Interviewer: The target is a DUF1149 family protein from Enterococcus faecium.

Target sequence: MKVIREKIQVEEFSYFKISYSDGEETILSLTLKKNHEDFYELYLHVYLILENCQFVGTMSQRFSLQAENPTEERQLIYQEISFSLINELLKSFFKLIKCLVYEITEITFDEPGIKLSFIFE

Starting nanobody, numbered sequentially: QVQLQESGGGLVQAGGSLRLSCAASGRTDHITSMAWFRQTPGKEREFVAAILLKQGVTLYADSVKGRLTISRGNAKNTVSLQMNVLKPDDTAVYYCAAYVKVNGKETQYWGQGTQVTVSS

The predicted pose of the binder on its target:
Amino acid sequence: MKVIREKIQVEEFSYFKISYSDGEETILSLTLKKNHEDFYELYLHVYLILENCQFVGTMSQRFSLQAENPTEERQLIYQEISFSLINELLKSFFKLIKCLVYEITEITFDEPGIKLSFIFE
Amino acid sequence: QVQLQESGGGLVQAGGSLRLSCAASGRTDHITSMAWFRQTPGKEREFVAAILLKQGVTLYADSVKGRLTISRGNAKNTVSLQMNVLKPDDTAVYYCAAYVKVNGKETQYWGQGTQVTVSS
Repeated sequence: MKVIREKIQVEEFSYFKISYSDGEETILSLTLKKNHEDFYELYLHVYLILENCQFVGTMSQRFSLQAENPTEERQLIYQEISFSLINELLKSFFKLIKCLVYEITEITFDEPGIKLSFIFE
Repeated sequence: QVQLQESGGGLVQAGGSLRLSCAASGRTDHITSMAWFRQTPGKEREFVAAILLKQGVTLYADSVKGRLTISRGNAKNTVSLQMNVLKPDDTAVYYCAAYVKVNGKETQYWGQGTQVTVSS
């Protein structure tokens, strides 16, 4: 099974300086869309709540799967999503979010930026 | 060595709601993700929603976003699928799946399914 990936597109990424976050929690969710042309779009929706700021955004990554034999082609048809693949795509999103959050918070607070950490398997 | 039990299916009118639940038992310490799939007779099984348990990240098929919500259940190793604004097209057998990753190899376990029927 061969995976063909395109570069991440940042659809929206907004920063908000806040003085207090009361009871709100960080939400990260993905939406998987299959298009008519045999490719997938993975959307990451970001609602990141930190002590003195929050980020709201959407990023996307297009990919396609190419079967290398007839058995794999049959298995591509909607029956199973490889979560190993989803995790690899998610790592790319997280790398970008870590960078954006670090740089923006460093500038905003005039101190070393916030280093986010995401757990992967 | 992971067993899954779905519950909460049934008959509901269009526009109604149902809540599905899935409990995992057995060797559950290595479960990395849990998911819901659905299948109508004569069609391929389709992905609905998943949760990546360690990251706490949810994943949805575009066709169900905003209507169906996957979440952790109250009991350990349980996930729920809240289904709102149901349509006749949502009629299917809903299957729970669990994904276990050991030494880089991913293994899937499936439940027996629970029927959801949405009448016009």

Designer: Every structure and change in binding here is predicted, not measured.

Interviewer: Is Q55I+G56L predicted to outperform the starting design at binding?

Designer: No, it underperforms. In CDR2, Q55 hydrogen-bonds to the target's N87 and I119 backbone. Isoleucine trades those bonds for nonpolar contact with the target's F94, I119 and F120, while position 56 only grazes target L28 either way. Losing the bonds may be costly, but the edits are not separated.

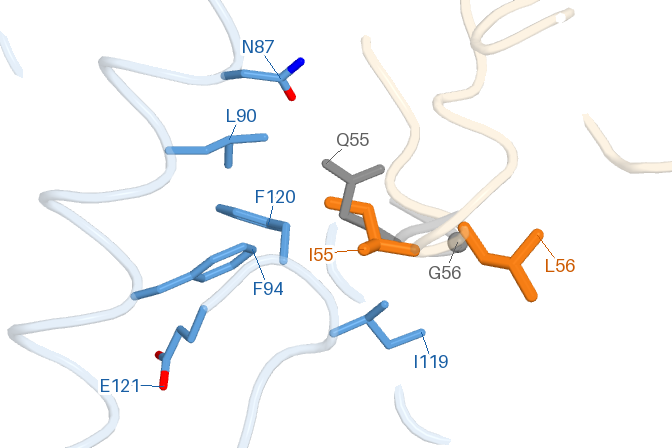
Q55I+G56L near target N87, F94, I119 and F120, with old side chains gray, new ones orange and target residues blue. Here and below, any dashes link polar atoms that lie close in one sampled model; only those that persist from model to model count as bonds in the text.

Interviewer: Tell me plainly whether S33A is expected to help or harm binding.

Designer: It helps, and this mutant becomes the parent. Both serine and alanine at this CDR1 position rest against F83, on a target helix. Dropping the hydroxyl probably suits that nonpolar ring while keeping the side chain small.

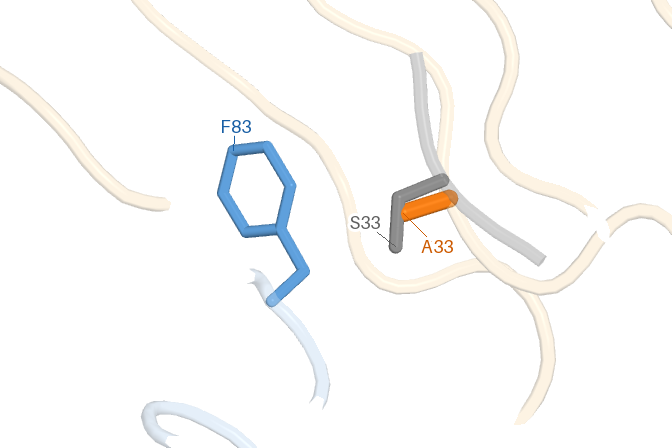
S33A beside target F83.

Interviewer: Is predicted binding worse after E106D?

Designer: No, it is about the same, so the parent stays. In CDR3, E106 hydrogen-bonds to the backbone of target S84, and the shorter aspartate still bonds to that residue. The binder's K65 loses its hold on target H45, at no evident cost.

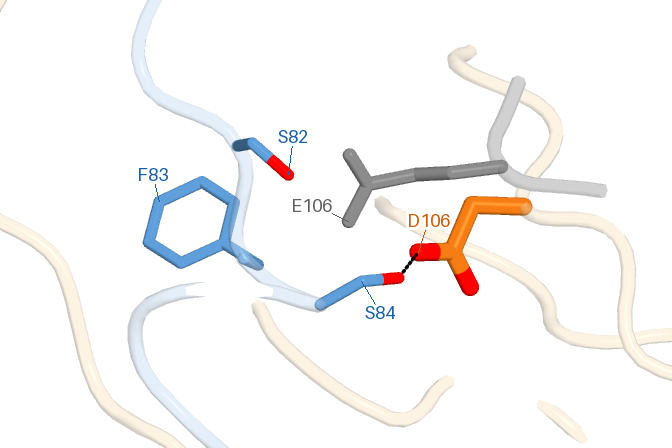
E106D with target S82, F83 and S84.

Interviewer: Does L52S beat the parent in the predictions?

Designer: No, it falls far behind. L52 in CDR2 lies against the target's F83, whereas serine only brushes target I119. The binder shifts, and its Q55 loses the bond to target N87. A small polar residue seems unable to replace leucine's cover over the ring.

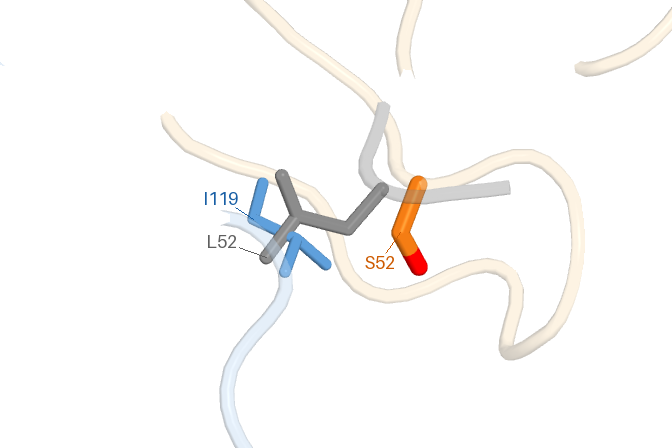
L52S near target I119, with the parent overlaid on the mutant's pose.

Interviewer: Does V57F help or harm modelled binding?

Designer: It harms it greatly. V57 in CDR2 sits among the target's strand residues L28 and L30 and helix residue L90. Phenylalanine keeps L28 and reaches target F94 and F118, but gives up L30 and L90. The binder's Q55 also swaps target N87 for I119. The ring is probably too bulky to sit where valine does.

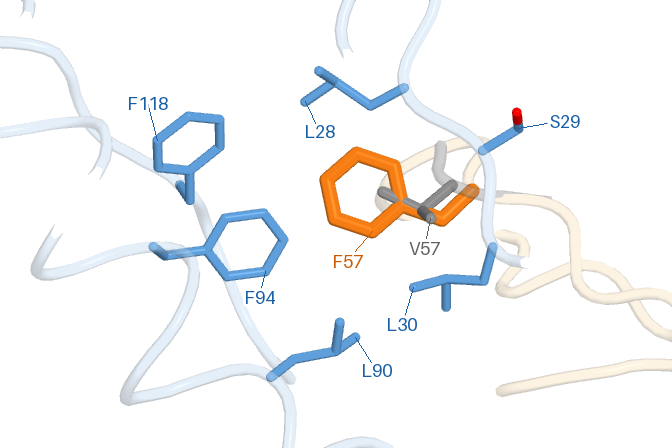
V57F among target L28, L30, L90, F94 and F118.

Interviewer: Is H30G+V57I expected to bind worse than the parent?

Designer: No, it binds better, and both edits carry forward. Isoleucine keeps valine's contacts and adds the target's F94 and F120, suggesting that one extra carbon fills the hydrophobic patch more fully. Position 30 in CDR1 has no lasting contact before or after, though an indirect contribution from glycine remains possible.

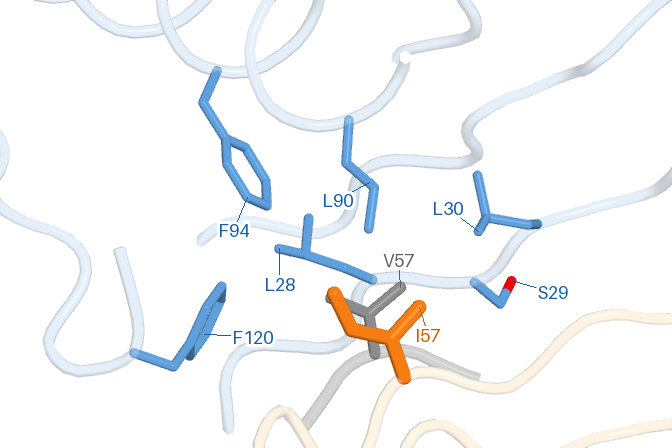
V57I among target L28, L30, L90, F94 and F120.

Interviewer: Does Y99F outperform this new parent in predicted binding?

Designer: No, they perform alike, and tyrosine stays. Either ring at this CDR3 position presses against target F83, so the hydroxyl appears dispensable.

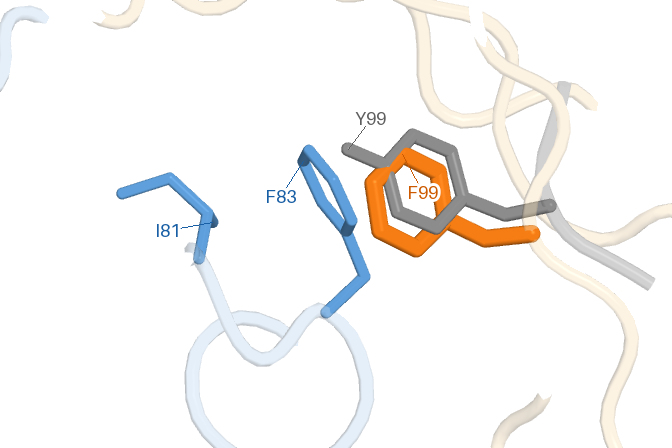
Y99F with target I81 and F83.

Interviewer: Tell me whether L59Y+E106D is predicted to help or harm.

Designer: It harms badly, leaving no reliable placement on the target. In the parent, CDR2's L59 nestles against target L30, T31, L32 and F83, while E106 touches F83 and bonds to its backbone. E106D was neutral on an earlier parent, so I suspect the larger tyrosine crowds leucine's site.

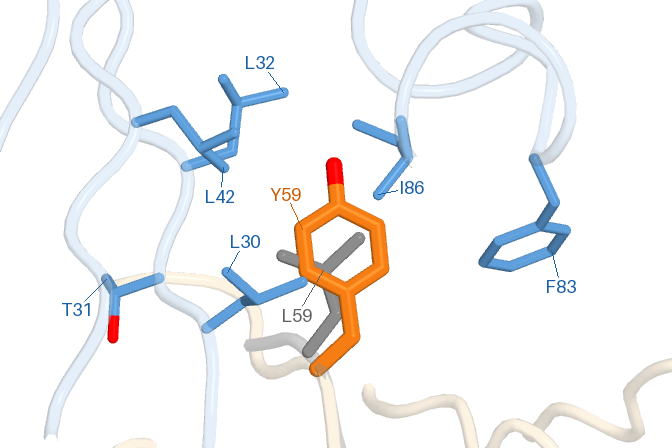
L59Y among target L30, T31, L32 and F83.

Interviewer: Is the binder predicted to be worse after I57T?

Designer: Yes, it binds worse. Of isoleucine's hydrophobic partners on the target, threonine keeps only L30. It shares isoleucine's branching near the backbone, but is probably too small and polar here. New contacts from the binder's E44 to target Y78, and from its K54 to target E121, do not make up the loss.

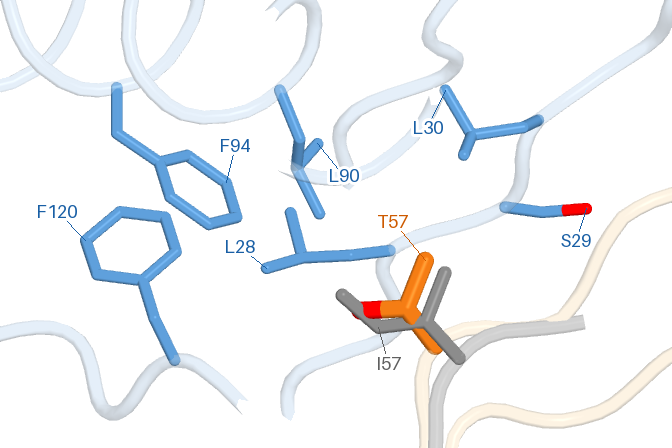
I57T with target L28, L30, L90, F94 and F120.

Interviewer: Does L52F+K101E come out ahead in modelled binding?

Designer: No, it is level with the parent and is not kept. Phenylalanine retains target F83 and adds I86 and L90. In CDR3, K101 hydrogen-bonds to target S84, which glutamate scarcely reaches, and the binder's Q55 loses its bond to target N87. Gains and losses may cancel, or each may matter little.

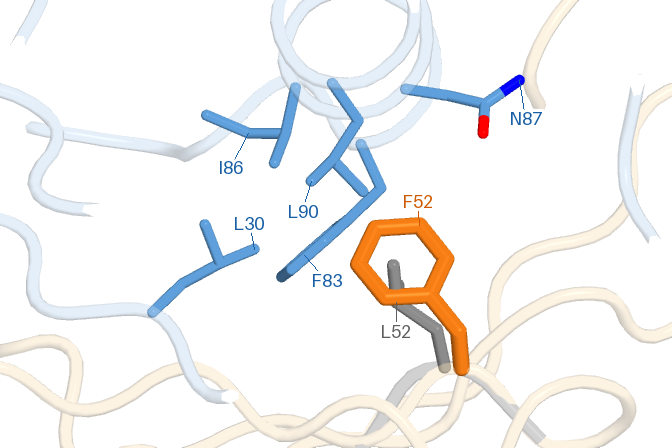
L52F with target F83, I86, N87 and L90.

Interviewer: Is I57L+E106H expected to help or harm?

Designer: It harms severely, and the binder lands in a different pose. Leucine leaves isoleucine's patch for the target's V10, F13 and L100, and histidine meets target Y102 instead of F83. Either leucine's different branching or the loss of glutamate's hydrogen bond could unsettle the original fit.

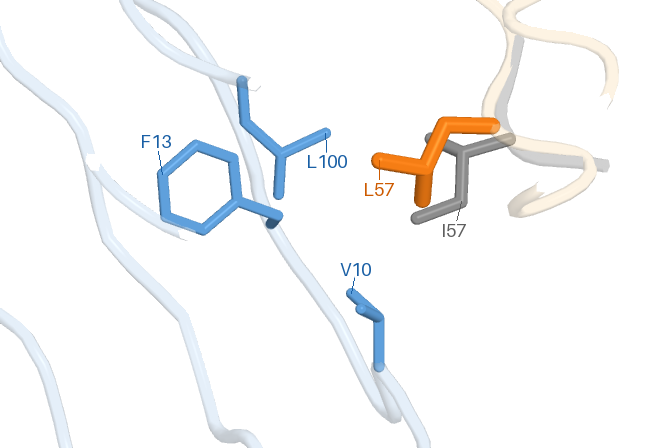
I57L near target V10, F13 and L100, with the parent overlaid on the mutant's pose.

Interviewer: Does Y99L make this a worse binder in the predictions?

Designer: Yes, far worse. Leucine still touches target F83 and adds S84 and N87, but the pose shifts. The binder's L52 loses F83, and its Q55 loses the N87 bond. Since phenylalanine was tolerated, position 99 seems to need a flat aromatic ring.

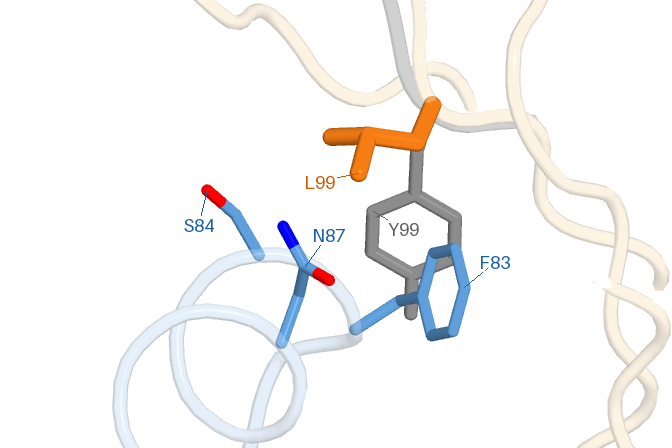
Y99L with target F83, S84 and N87, with the parent overlaid on the mutant's pose.

Interviewer: Is K54R+I57K predicted to outperform the parent?

Designer: No, it does far worse, with no dependable pose. In the parent, CDR2's K54 leans on target F120, and arginine preserves its charge. Lysine at 57 would put a charge among the target's leucines and phenylalanines, making it the likelier cause.

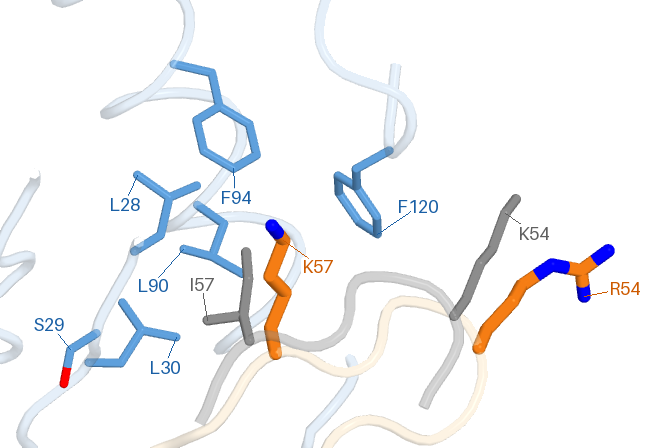
K54R+I57K with target L28, L30, L90, F94 and F120.

Interviewer: Plainly, does Q55W help or harm computed binding?

Designer: It harms it. Glutamine bonds to target N87 and touches F120. Tryptophan spreads over the target's N87, L90, F94 and F120, but without that bond. As with isoleucine earlier, more nonpolar contact brings no gain, suggesting that a slim polar side chain fits better.

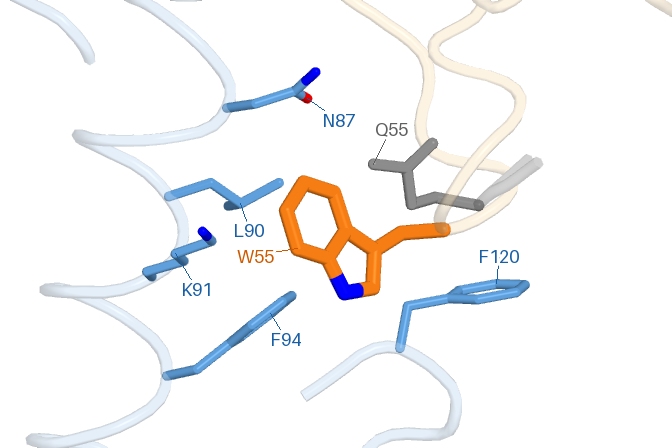
Q55W with target N87, L90, F94 and F120.

Interviewer: Is binding expected to be worse after A33G+L59F?

Designer: Yes, much worse, and no trustworthy pose emerges. Glycine removes the methyl group that meets target F83, while phenylalanine adds bulk where leucine fits between F83 and the target's L30 to L32 strand. Either or both could be responsible.

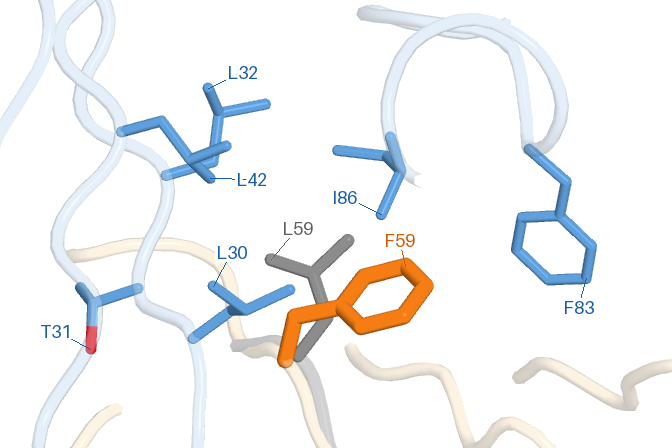
L59F among target L30, T31, L32 and F83.

Interviewer: Does L59D outdo the parent in predicted binding?

Designer: No, it falls far short, again without a convincing pose. Here the edit at 59 stands alone. Aspartate would bring a short, charged side chain against target L30, L32 and F83, probably sacrificing both packing and its favorable contact with water.

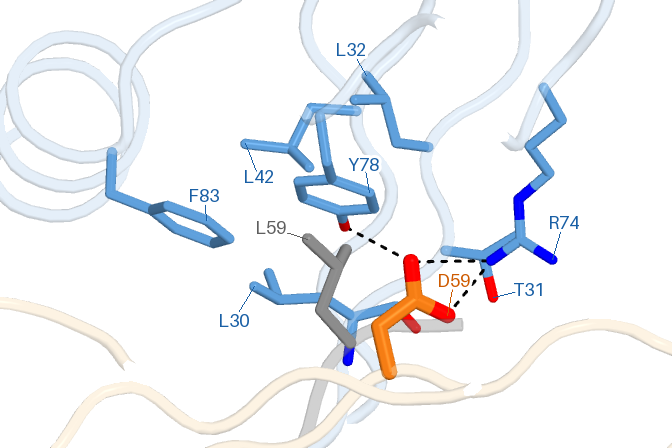
L59D among target L30, T31, L32 and F83.

Interviewer: Tell me whether K54R+K101Y helps or harms in the predictions.

Designer: It helps, and this mutant becomes the parent. Arginine hydrogen-bonds to the backbone of target F120, a residue lysine merely leaned on. Tyrosine lies against target S84 in place of lysine's hydrogen bond. The binder's A35 and F37 also gain contact with target F83 and I81, respectively. Neither edit can take sole credit, but arginine's acceptability here points further to I57K in the earlier pairing.

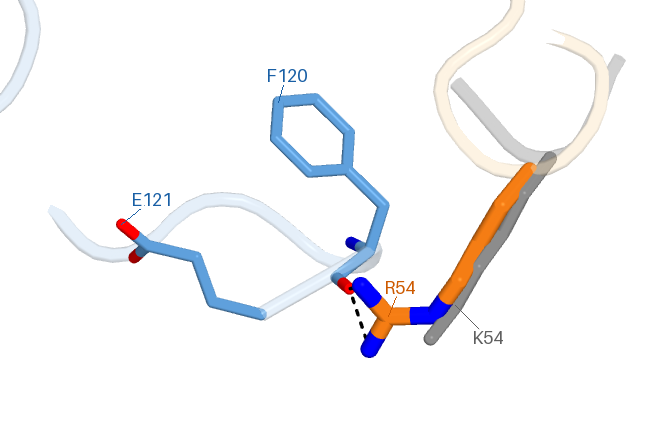
K54R beside target F120 and E121.

Interviewer: Is R54I+L59F predicted to bind worse than that parent?

Designer: Yes, far worse. Isoleucine loses the bond to target F120 and finds no steady partner. Phenylalanine keeps target L30 and F83 but exchanges T31 and L32 for L42 and I86. The binder's A35, F37 and I57 lose target F83, I81 and L90, respectively. The ring may pry the interface apart, though the lost bond could also matter.

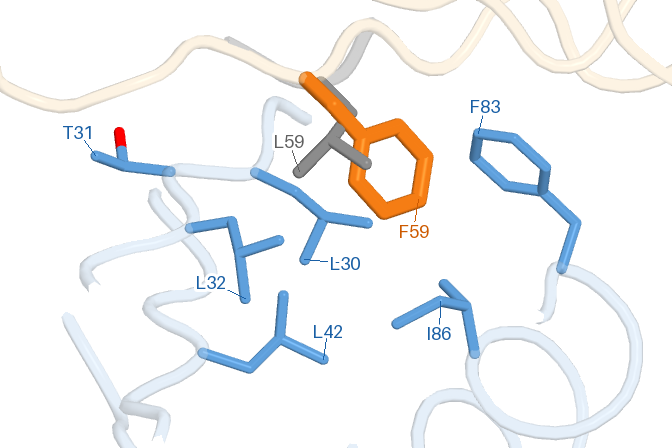
L59F among target L30, L42, F83 and I86.

Interviewer: Which design is best overall?

Designer: The one carrying H30G+S33A+K54R+V57I+K101Y. It is predicted to bind far better than the start, with a confidently modelled interface.

Final sequence: QVQLQESGGGLVQAGGSLRLSCAASGRTDGITAMAWFRQTPGKEREFVAAILLRQGITLYADSVKGRLTISRGNAKNTVSLQMNVLKPDDTAVYYCAAYVYVNGKETQYWGQGTQVTVSS

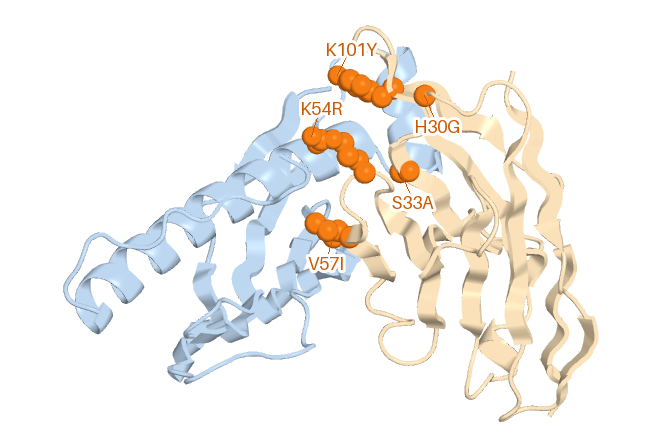
The final complex, with the target pale blue, the binder pale orange and side chains that differ from the start as orange spheres.

Interviewer: What does this target want from a binder?

Designer: The predictions favor a nonpolar enclosure around target F83: small alanine at binder position 33, a sizeable hydrophobic residue at 52 and an aromatic ring at 99. The binder's T58, Y60 and D62 make backbone hydrogen bonds along the target's L30 to L32 strand. Beside that pairing, the favored designs have leucine at 59 and isoleucine at 57, the latter reaching target L28, L30, L90 and F94.

Around this core, they have glutamine at 55 bonding to target N87, an acid at 106 near target S84, and arginine at 54 together with tyrosine at 101.

The predictions argue against polar, charged or aromatic residues at 57 and 59, although several were tried only alongside another edit. They also disfavor serine at 52, leucine at 99 and large nonpolar residues at 55. Close fit appears to count for more than added bulk.